Researcher: The target is a bacterial DUF1697 domain-containing protein: MRWVVFLRAVNVGGANRCQPALIAKQLAKFGVVNIGAVGTFVVREDVSESALRTAIAKKLSFKCEIMICPARDIIKLASKDPFSRQPSGTDITRFVSVLHKRLRTLPSLPLSLPSNDDWLLKIIAIQGRFVLGLYRRQMKAITYLGKVEKIFGVAATTRNWNTIQKIVQILSKT

The starting design is a 65-residue minibinder: NKKELERILKKKLEKIVEENFKTKDPEKKARLRKKFSKTVMDFRKKQDSKYMKKIIKLYKVALNL

Modelled complex:
């Protein structure tokens, strides 16, 4: 089974620093491809989730949530074209927040923050462990980015939707 | 004082994030991320603040999106 890995809260401050590209090189036997600077890995070779988790944890000098997702789940997520009916433009960022675990109770969607027509962050879908949303590229919107974990009560890490598209592109080459 | 230094740092970091929001140029985005890191490093030499650690982390996440 192939995997996609998202590290939570690495390289976003002074603590919890690592070199994701070096980690990917050190895990070459699993066919690991690194994307970006914050710990996003495509694992192209067959490996158990537990073996993969252990191998990644050994390369880190600190504890963090290691979000390991089946590659098929990311492919399925992207294939639904979940932003097709949503506003677009240079002032809007599409994001996915990967939860540590599935939610027990789903909120009513869409969830707009603030809860009026002049939203700054909008959650449009929740699919398994994946929270999909839009945020306006404004300073006022940033505080709402920090509220995702509090809203759902689950540890989360957030990526630009473009990263998901790149993951799918990498997986399609194999 | 401590509150004044925090306010000055927050304003500097906000300007960097705002500039990042206005550009799609990868080279300019990379320069802005480097400028952010230097600004944080210079602040931490002067003081440590639990409040500013939270702000720095939040703004860095936005900067990387």
């Amino acid at each position: 089974m192939r995997w996609v890995v998202f590290l939570r809260a690495v390289n976003v401050g002074g603590a919890n620093r690592c070199q994701p590209a070096l980690i990917a090189k050190q895990l070459a036997k699993f066919g690991v491809v690194n994307i970006g600077a914050v710990g996003t890995f495509v694992v192209r070779e067959d490996v158990s989730e537990s073996a993969l988790r252990t191998a990644i944890a050994k390369k880190l000098s600190f504890k963090c949530e290691i979000m390991i997702c089946p590659a098929r789940d990311i492919i399925k997520l992207a294939s639904k074209d979940p932003f097709s009916r949503q506003p677009s433009g240079t002032d809007i960022t599409r994001f996915v927040s990967v939860l540590h675990k599935r939610l027990r109770t789903l909120p009513s969607l869409p969830l707009s923050l603030p809860s009026n027509d002049d939203w700054l962050l909008k959650i449009i879908a929740i699919q398994g462990r994946f929270v999909l949303g839009l945020y306006r590229r404004q300073m006022k919107a940033i505080t709402y980015l920090g509220k995702v974990e509090k809203i759902f009560g689950v540890a989360a890490t957030t990526r630009n939707w473009n990263t998901i598209q790149k993951i799918v592109q990498i997986l399609s080459k194999t | 004082n401590k509150k004044e230094l925090e306010r000055i740092l927050k304003k500097k970091l906000e300007k960097i994030v705002e500039e990042n929001f206005k550009t799609k140029d990868p080279e300019k985005k990379a320069r802005l991320r480097k400028k952010f890191s230097k600004t944080v490093m210079d602040f931490r030499k002067k003081q440590d603040s639990k409040y500013m650690k939270k702000i720095i982390k939040l703004y860095k996440v936005a900067l990387n999106l």

How does it sit?

Modeller: The structures and all changes in binding are predictions, not measurements. In binder helix 1, E14, V17 and E18 gather around target M139, while F21 lies against target R137, Q138, M139 and I142. In helix 3, L58, Y59 and A62 meet target I142, and K57 and K60 rest on target V12. The binder's terminal L65 reaches the target strand from T158 to N160.

Researcher: Binder E14 touches target M139. Rate E14Q as positive, negative or null for predicted affinity.

Modeller: Null, most likely. Glutamine keeps the contact, which suggests that it does not depend on the charge. The starting design remains the current lead.

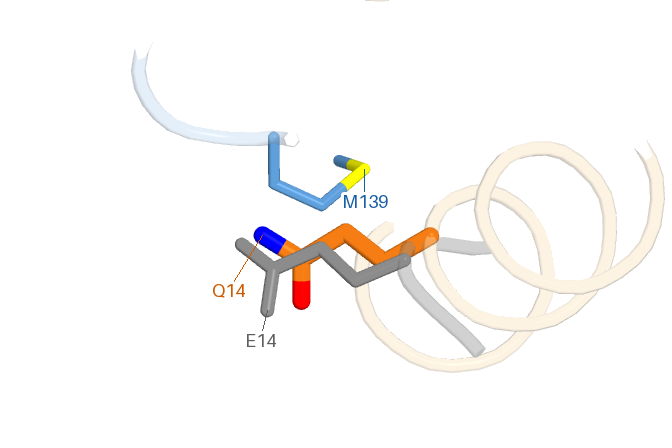
E14Q beside target M139, with the old side chain gray, the new one orange and the target blue. Only one of the repeated predictions is pictured each time, with dashes for its possible hydrogen bonds; a bond that most other predictions lack is treated as absent in the text.

Researcher: Binder V17 and F21 share target M139, and F21 also meets R137, Q138 and I142. Good or bad for binding: V17L with F21H?

Modeller: Very bad, by prediction. The variant has no reliable placement. The more polar histidine may suit this patch poorly, or leucine may crowd it, but the two effects cannot be separated.

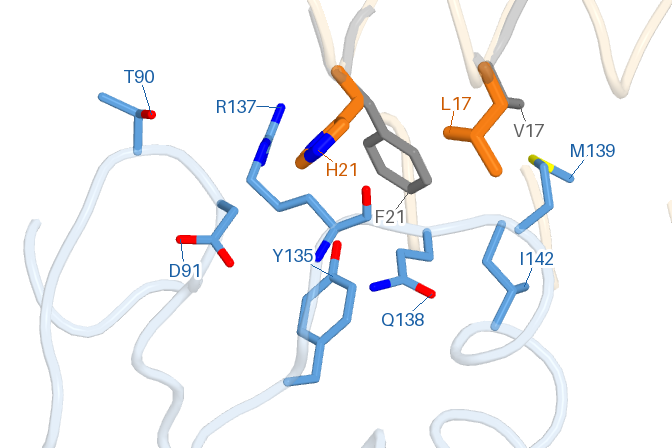
V17L and F21H overlaid on the earlier pose, near target R137, Q138, M139 and I142.

Researcher: F21Y alone adds a hydroxyl to that same ring. Is predicted binding stronger or weaker?

Modeller: Neither; about equal, so F21 stays. Tyrosine keeps target R137, Q138 and I142 but loses M139. A six-membered aromatic ring seems to serve in either form.

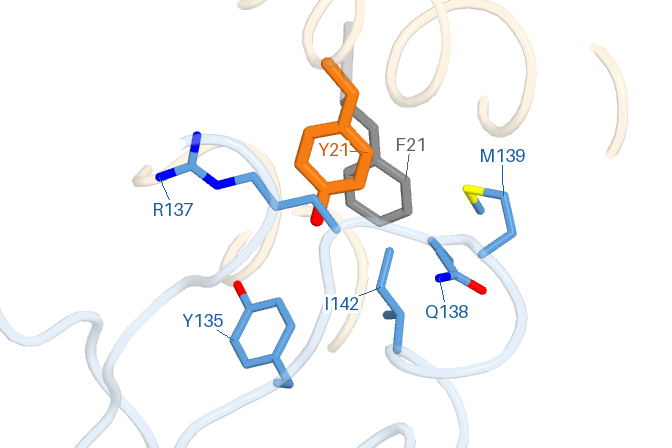
F21Y among target Y135, R137, Q138, M139 and I142.

Researcher: Binder L58 touches target I142 and L145, while L65 touches L145 and T158 to N160. What is the net effect of L58K with L65M?

Modeller: No net effect is predicted, and neither is kept. In a shifted pose, K58 retains target I142, and M65 keeps the strand and adds Y135. Both lose L145, but new contacts from binder helix 2 to the target loop at N11 to G13 may compensate.

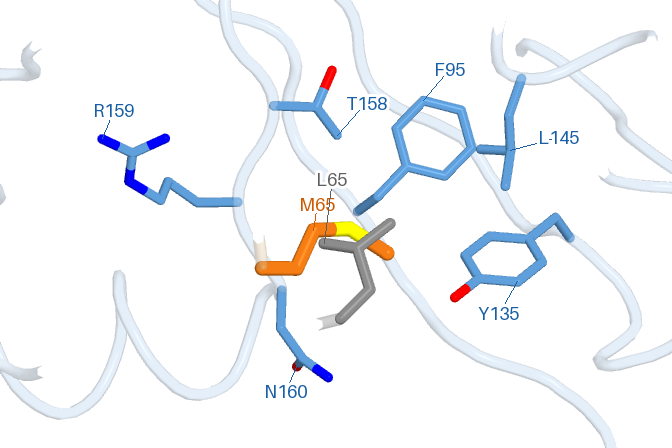
L65M near target Y135, L145, T158, R159 and N160.

Researcher: Binder E18 lies against target M139, and K50, in helix 3, has no steady partner. How do you rate E18I with K50Q?

Modeller: Positive for predicted affinity, and this becomes the current lead. I18 touches target M139, binder F21 loses that contact, and Q50 has no steady partner either. Isoleucine may be a better nonpolar neighbour for methionine, but neither substitution can take the credit alone.

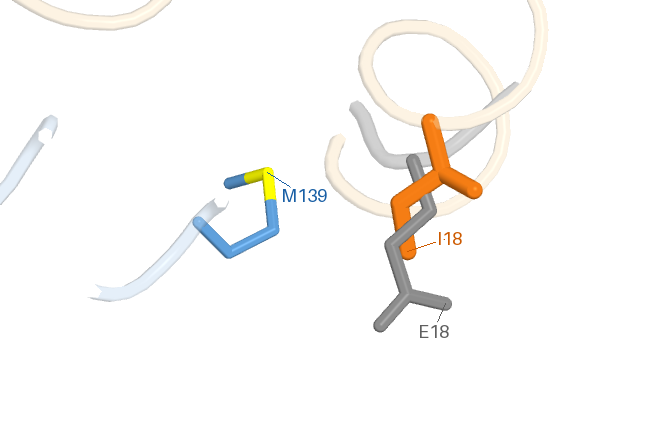
E18I beside target M139.

Researcher: Binder L58 now meets target L145 and G146, and K60 hydrogen-bonds to the backbone of target N11. Is L58F with K60F good or bad?

Modeller: Bad, with a large predicted loss. The pose moves, putting F58 against target T143 and G146, and F60 against N11, V12 and V38. Binder V17 loses target M139, and F21 loses Q138 and I142, so fitting the new rings may pull helix 1 out of place.

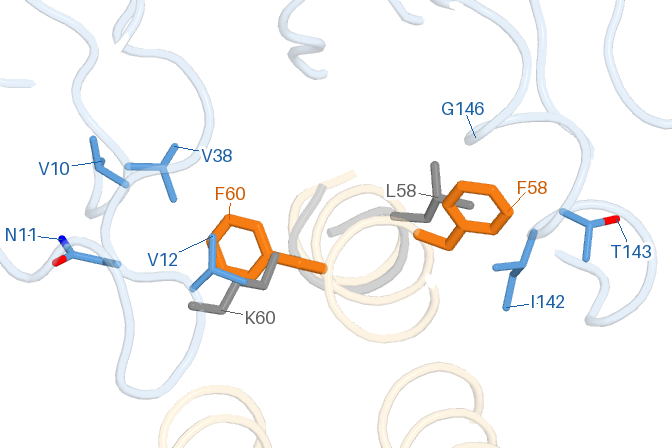
L58F and K60F near target N11, V12, V38, T143 and G146, with the old binder overlaid on the new pose.

Researcher: Binder N20, in helix 1, has no lasting target contact in the current lead. Stronger or weaker with N20L?

Modeller: Far weaker, as modelled. Leucine finds no partner, yet the binder shifts, its K24 leaving target T90 and its K57 leaving A9 and V12. The contacts at position 20 do not explain this.

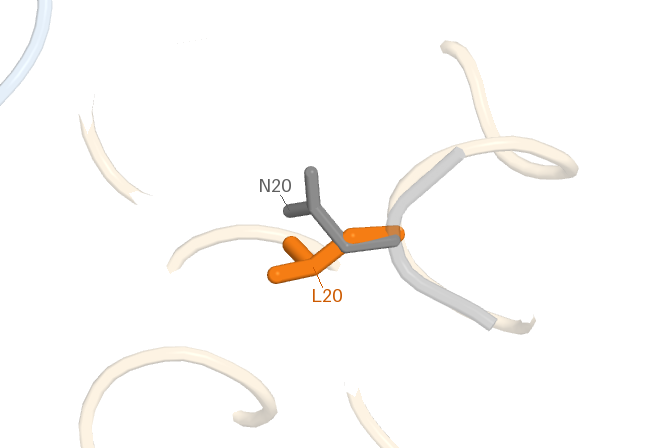
N20L with the old binder overlaid on the new pose and no target residue near enough to draw.

Researcher: Binder K53, in helix 3, rests on target V12, and N64, in the tail, grazes N160, N162 and T163. What is the net effect of K53E with N64E?

Modeller: None is predicted, so the current lead stands. The pose shifts, with E53 only brushing target G14 and E64 settling against V38. Gains and losses may cancel.

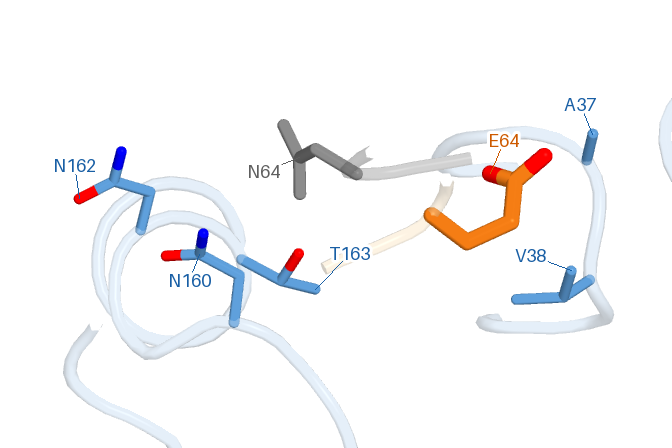
N64E near target A37, V38, N160, N162 and T163.

Researcher: Then rate K53E alone, changing just that lysine on target V12.

Modeller: Strongly negative for predicted affinity. E53 again only skims target G14, and binder I56 and K57 both lose V12 as the pose moves. The comparison suggests that N64E offsets the cost of K53E in this background.

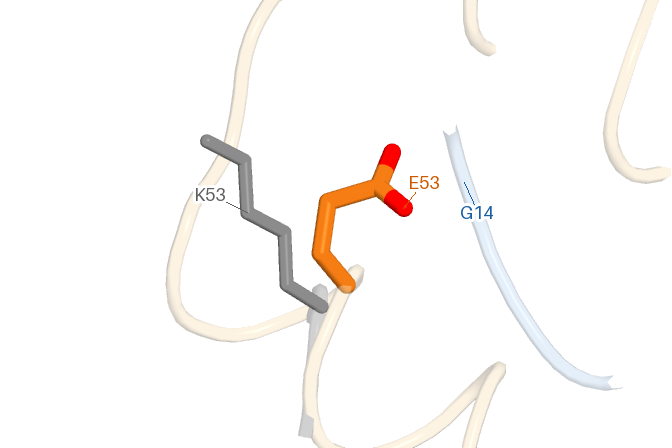
K53E near target G14, with the old binder overlaid on the new pose.

Researcher: Binder E14 and V17 both contact target M139. Good or bad: E14I with V17F?

Modeller: Bad by a wide predicted margin, with no dependable pose. Phenylalanine may be too bulky here. Both variants that enlarge V17 fare poorly, though each carries a second substitution.

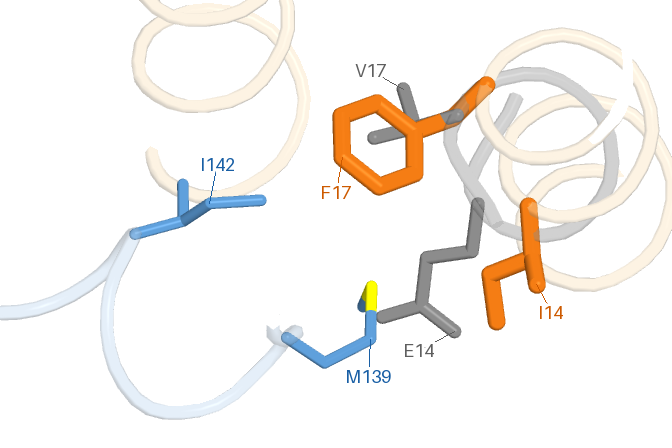
E14I and V17F near target M139 and I142.

Researcher: Binder K57 lies against target A9 and V12, close to the positive R8. Does K57E make binding stronger or weaker?

Modeller: Stronger, by prediction, and it joins E18I and K50Q in the current lead. Glutamate keeps both contacts and removes the like-charge pairing with target R8. Relief of repulsion is the likely reason, since no salt bridge appears.

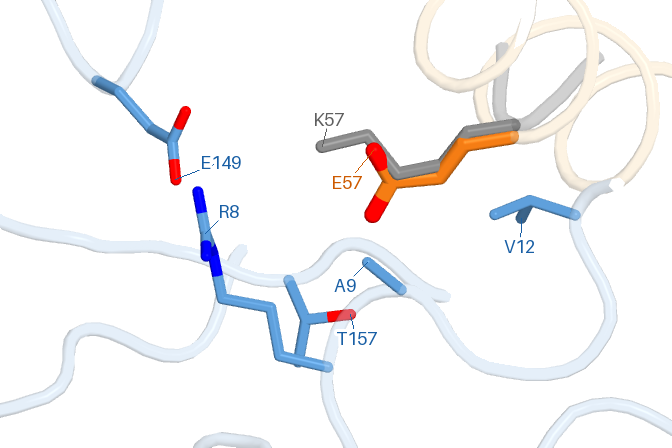
K57E among target R8, A9, V12, E149 and T157.

Researcher: Binder L65 now only grazes target A37 and V38. What is the net effect of L65P?

Modeller: A net loss in predicted binding. Proline lightly touches target N160 and N162, while binder N64 trades its hydrogen bond to N162 for a backbone one to N160. Binder K53 and K60 also lose contacts. Proline's rigid backbone may restrict how the tail settles.

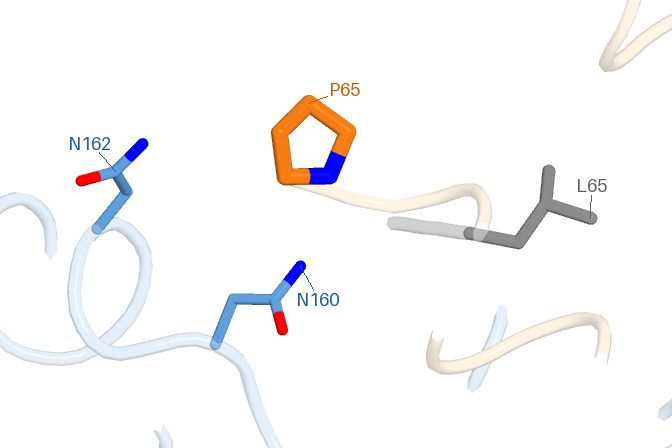
L65P near target N160 and N162, with the old binder overlaid on the new pose.

Researcher: In the binder's loops, K24 leans on target T90, and Q47 brushes G13 and G14. How do you rate K24D with Q47N?

Modeller: Negative, with a large computed drop. The binder shifts, leaving D24 in faint contact with target N162 and N47 with G13, and binder N64 loses its bond to N162. Shortening either side chain, or reversing the charge at 24, could be responsible.

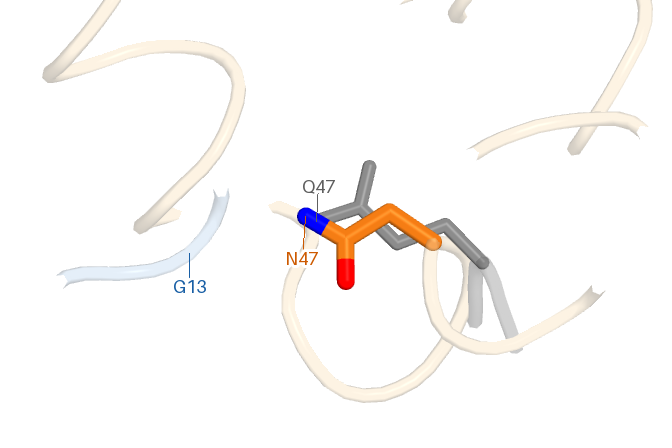
Q47N near target G13, with the old binder overlaid on the new pose.

Researcher: K24Y changes only that lysine on target T90. Good or bad?

Modeller: Very bad for predicted binding, and no trustworthy pose emerges. Together with the aspartate variant, this suggests that lysine's flexible reach or positive charge matters here.

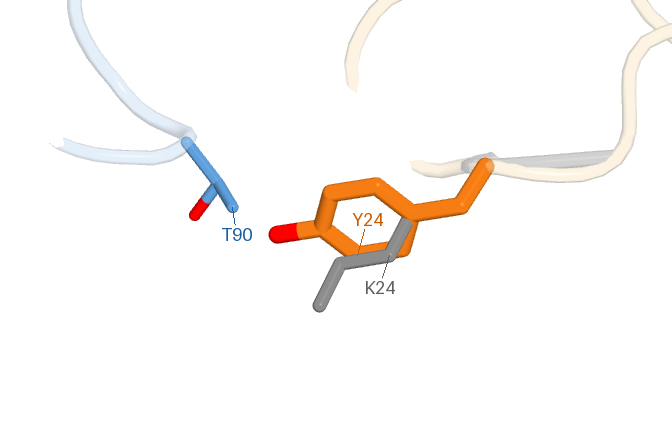
K24Y overlaid on the earlier pose, beside target T90.

Researcher: Binder K53 still rests on target V12, but the current lead now carries E57. Stronger or weaker with K53E in this setting?

Modeller: Stronger, as computed, and it becomes the current lead. The pose shifts, but this time E53 holds target V12. Binder E57 gains target V38 and E14 gains M139, although K54 comes near the like-charged R8. The only sequence difference from the earlier K53E-only variant is E57, one helical turn away, which apparently lets the helix settle differently.

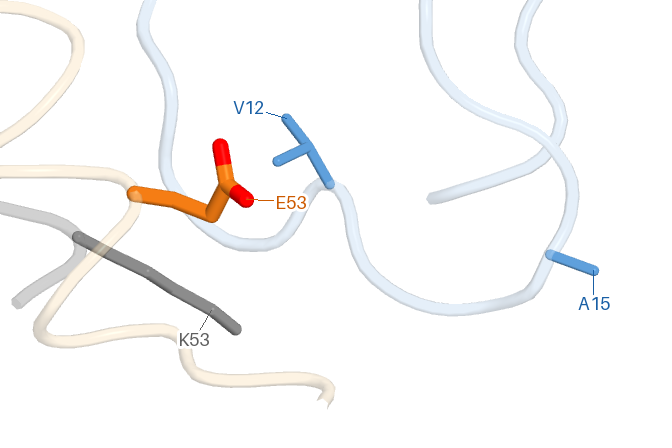
K53E beside target V12 and A15.

Researcher: Binder Y59 contacts target M139 and I142, while V61 touches T158 and makes a backbone hydrogen bond to N160. What is the net effect of Y59W with V61Y?

Modeller: A large net loss is predicted, and the binder cannot be placed with confidence. Both side chains grow at sites already in contact, so crowding by either is plausible.

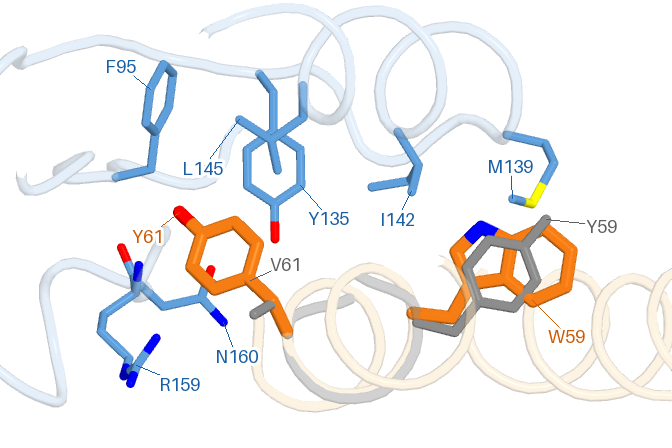
Y59W and V61Y overlaid on the earlier pose, near target M139, I142, L145, R159 and N160.

Researcher: Binder I18 sits against target M139. Rate I18E, which restores the starting residue.

Modeller: Most likely null for predicted affinity, so I18 stays. Glutamate touches M139 too. This weakens the case for isoleucine and hints that K50Q matters in the earlier pair, though the background differs.

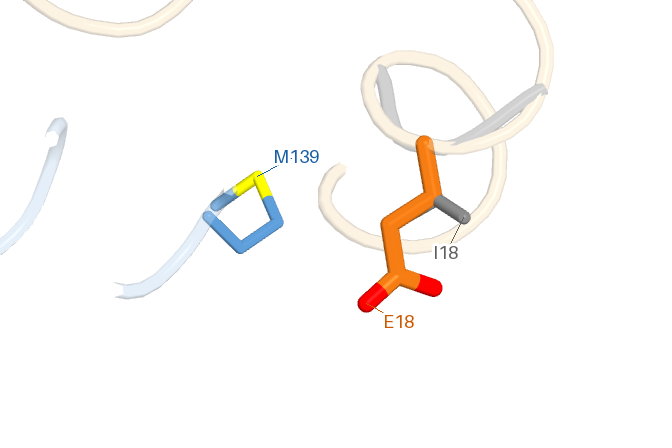
I18E beside target M139.

Researcher: Binder E14 touches target M139, and the loop residue D48 meets target G13 and hydrogen-bonds to the backbone of G14. Good or bad: E14L with D48L?

Modeller: Bad, with a steep predicted loss and no reliable pose. Leucine's side chain cannot make the aspartate's hydrogen bond, which may explain it. However, both variants with a hydrophobic residue at 14 do poorly, so E14L may contribute.

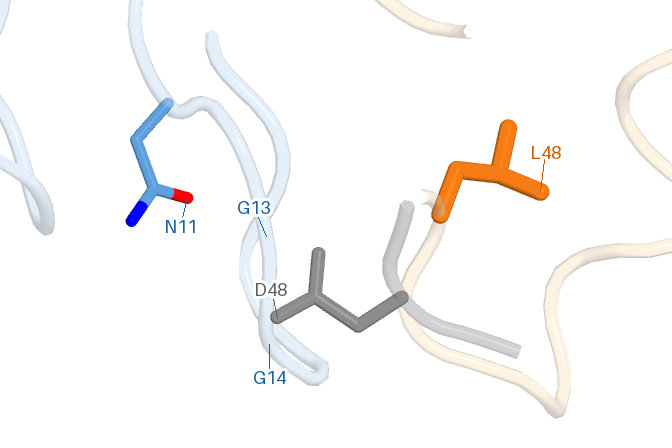
D48L overlaid on the earlier pose, near target N11, G13 and G14.

Researcher: Which design ranks highest overall?

Modeller: The one carrying E18I, K50Q, K53E and K57E. It is predicted to bind far better than the start, with a confidently modelled interface: NKKELERILKKKLEKIVIENFKTKDPEKKARLRKKFSKTVMDFRKKQDSQYMEKIIELYKVALNL

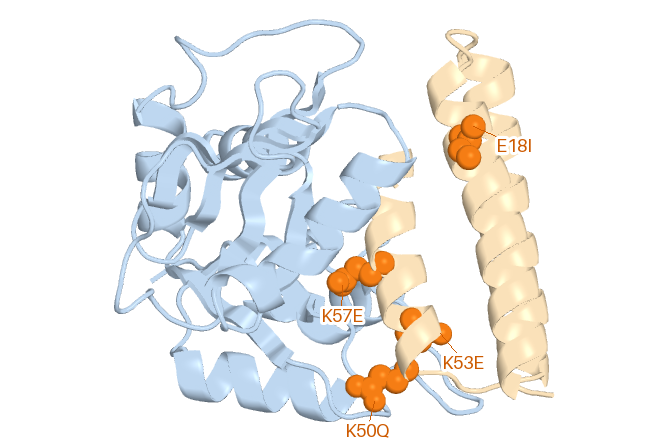
The final complex, with the target pale blue, the binder pale orange and side chains that differ from the start as orange spheres.

Researcher: What does this target want from a binder?

Modeller: The predictions favor nonpolar cover for the target helix from M139 to G146. Binder V17, F21, L58, Y59 and A62 supply much of it, with E14 and I18 alongside. Position 21 accepts phenylalanine or tyrosine, 14 glutamate or glutamine, and 18 isoleucine or glutamate.

Along target R8 to G14, they favor glutamate at binder 57, and at 53 once E57 is present. Binder Q50 rests on target V10, and D48 bonds to the backbone of G14. Toward the binder's end, K60 bonds to the backbone of target A37, V61 fits against T158 and bonds through its backbone to N160, and N64 offers a polar side chain to N160 and N162.

The predictions also favor keeping binder N20 and K24 and avoiding proline at 65. Less certainly, because the evidence comes from paired substitutions, they disfavor extra bulk at 17, new or larger aromatic rings from 58 to 61, and hydrophobic replacements at 14 and 48.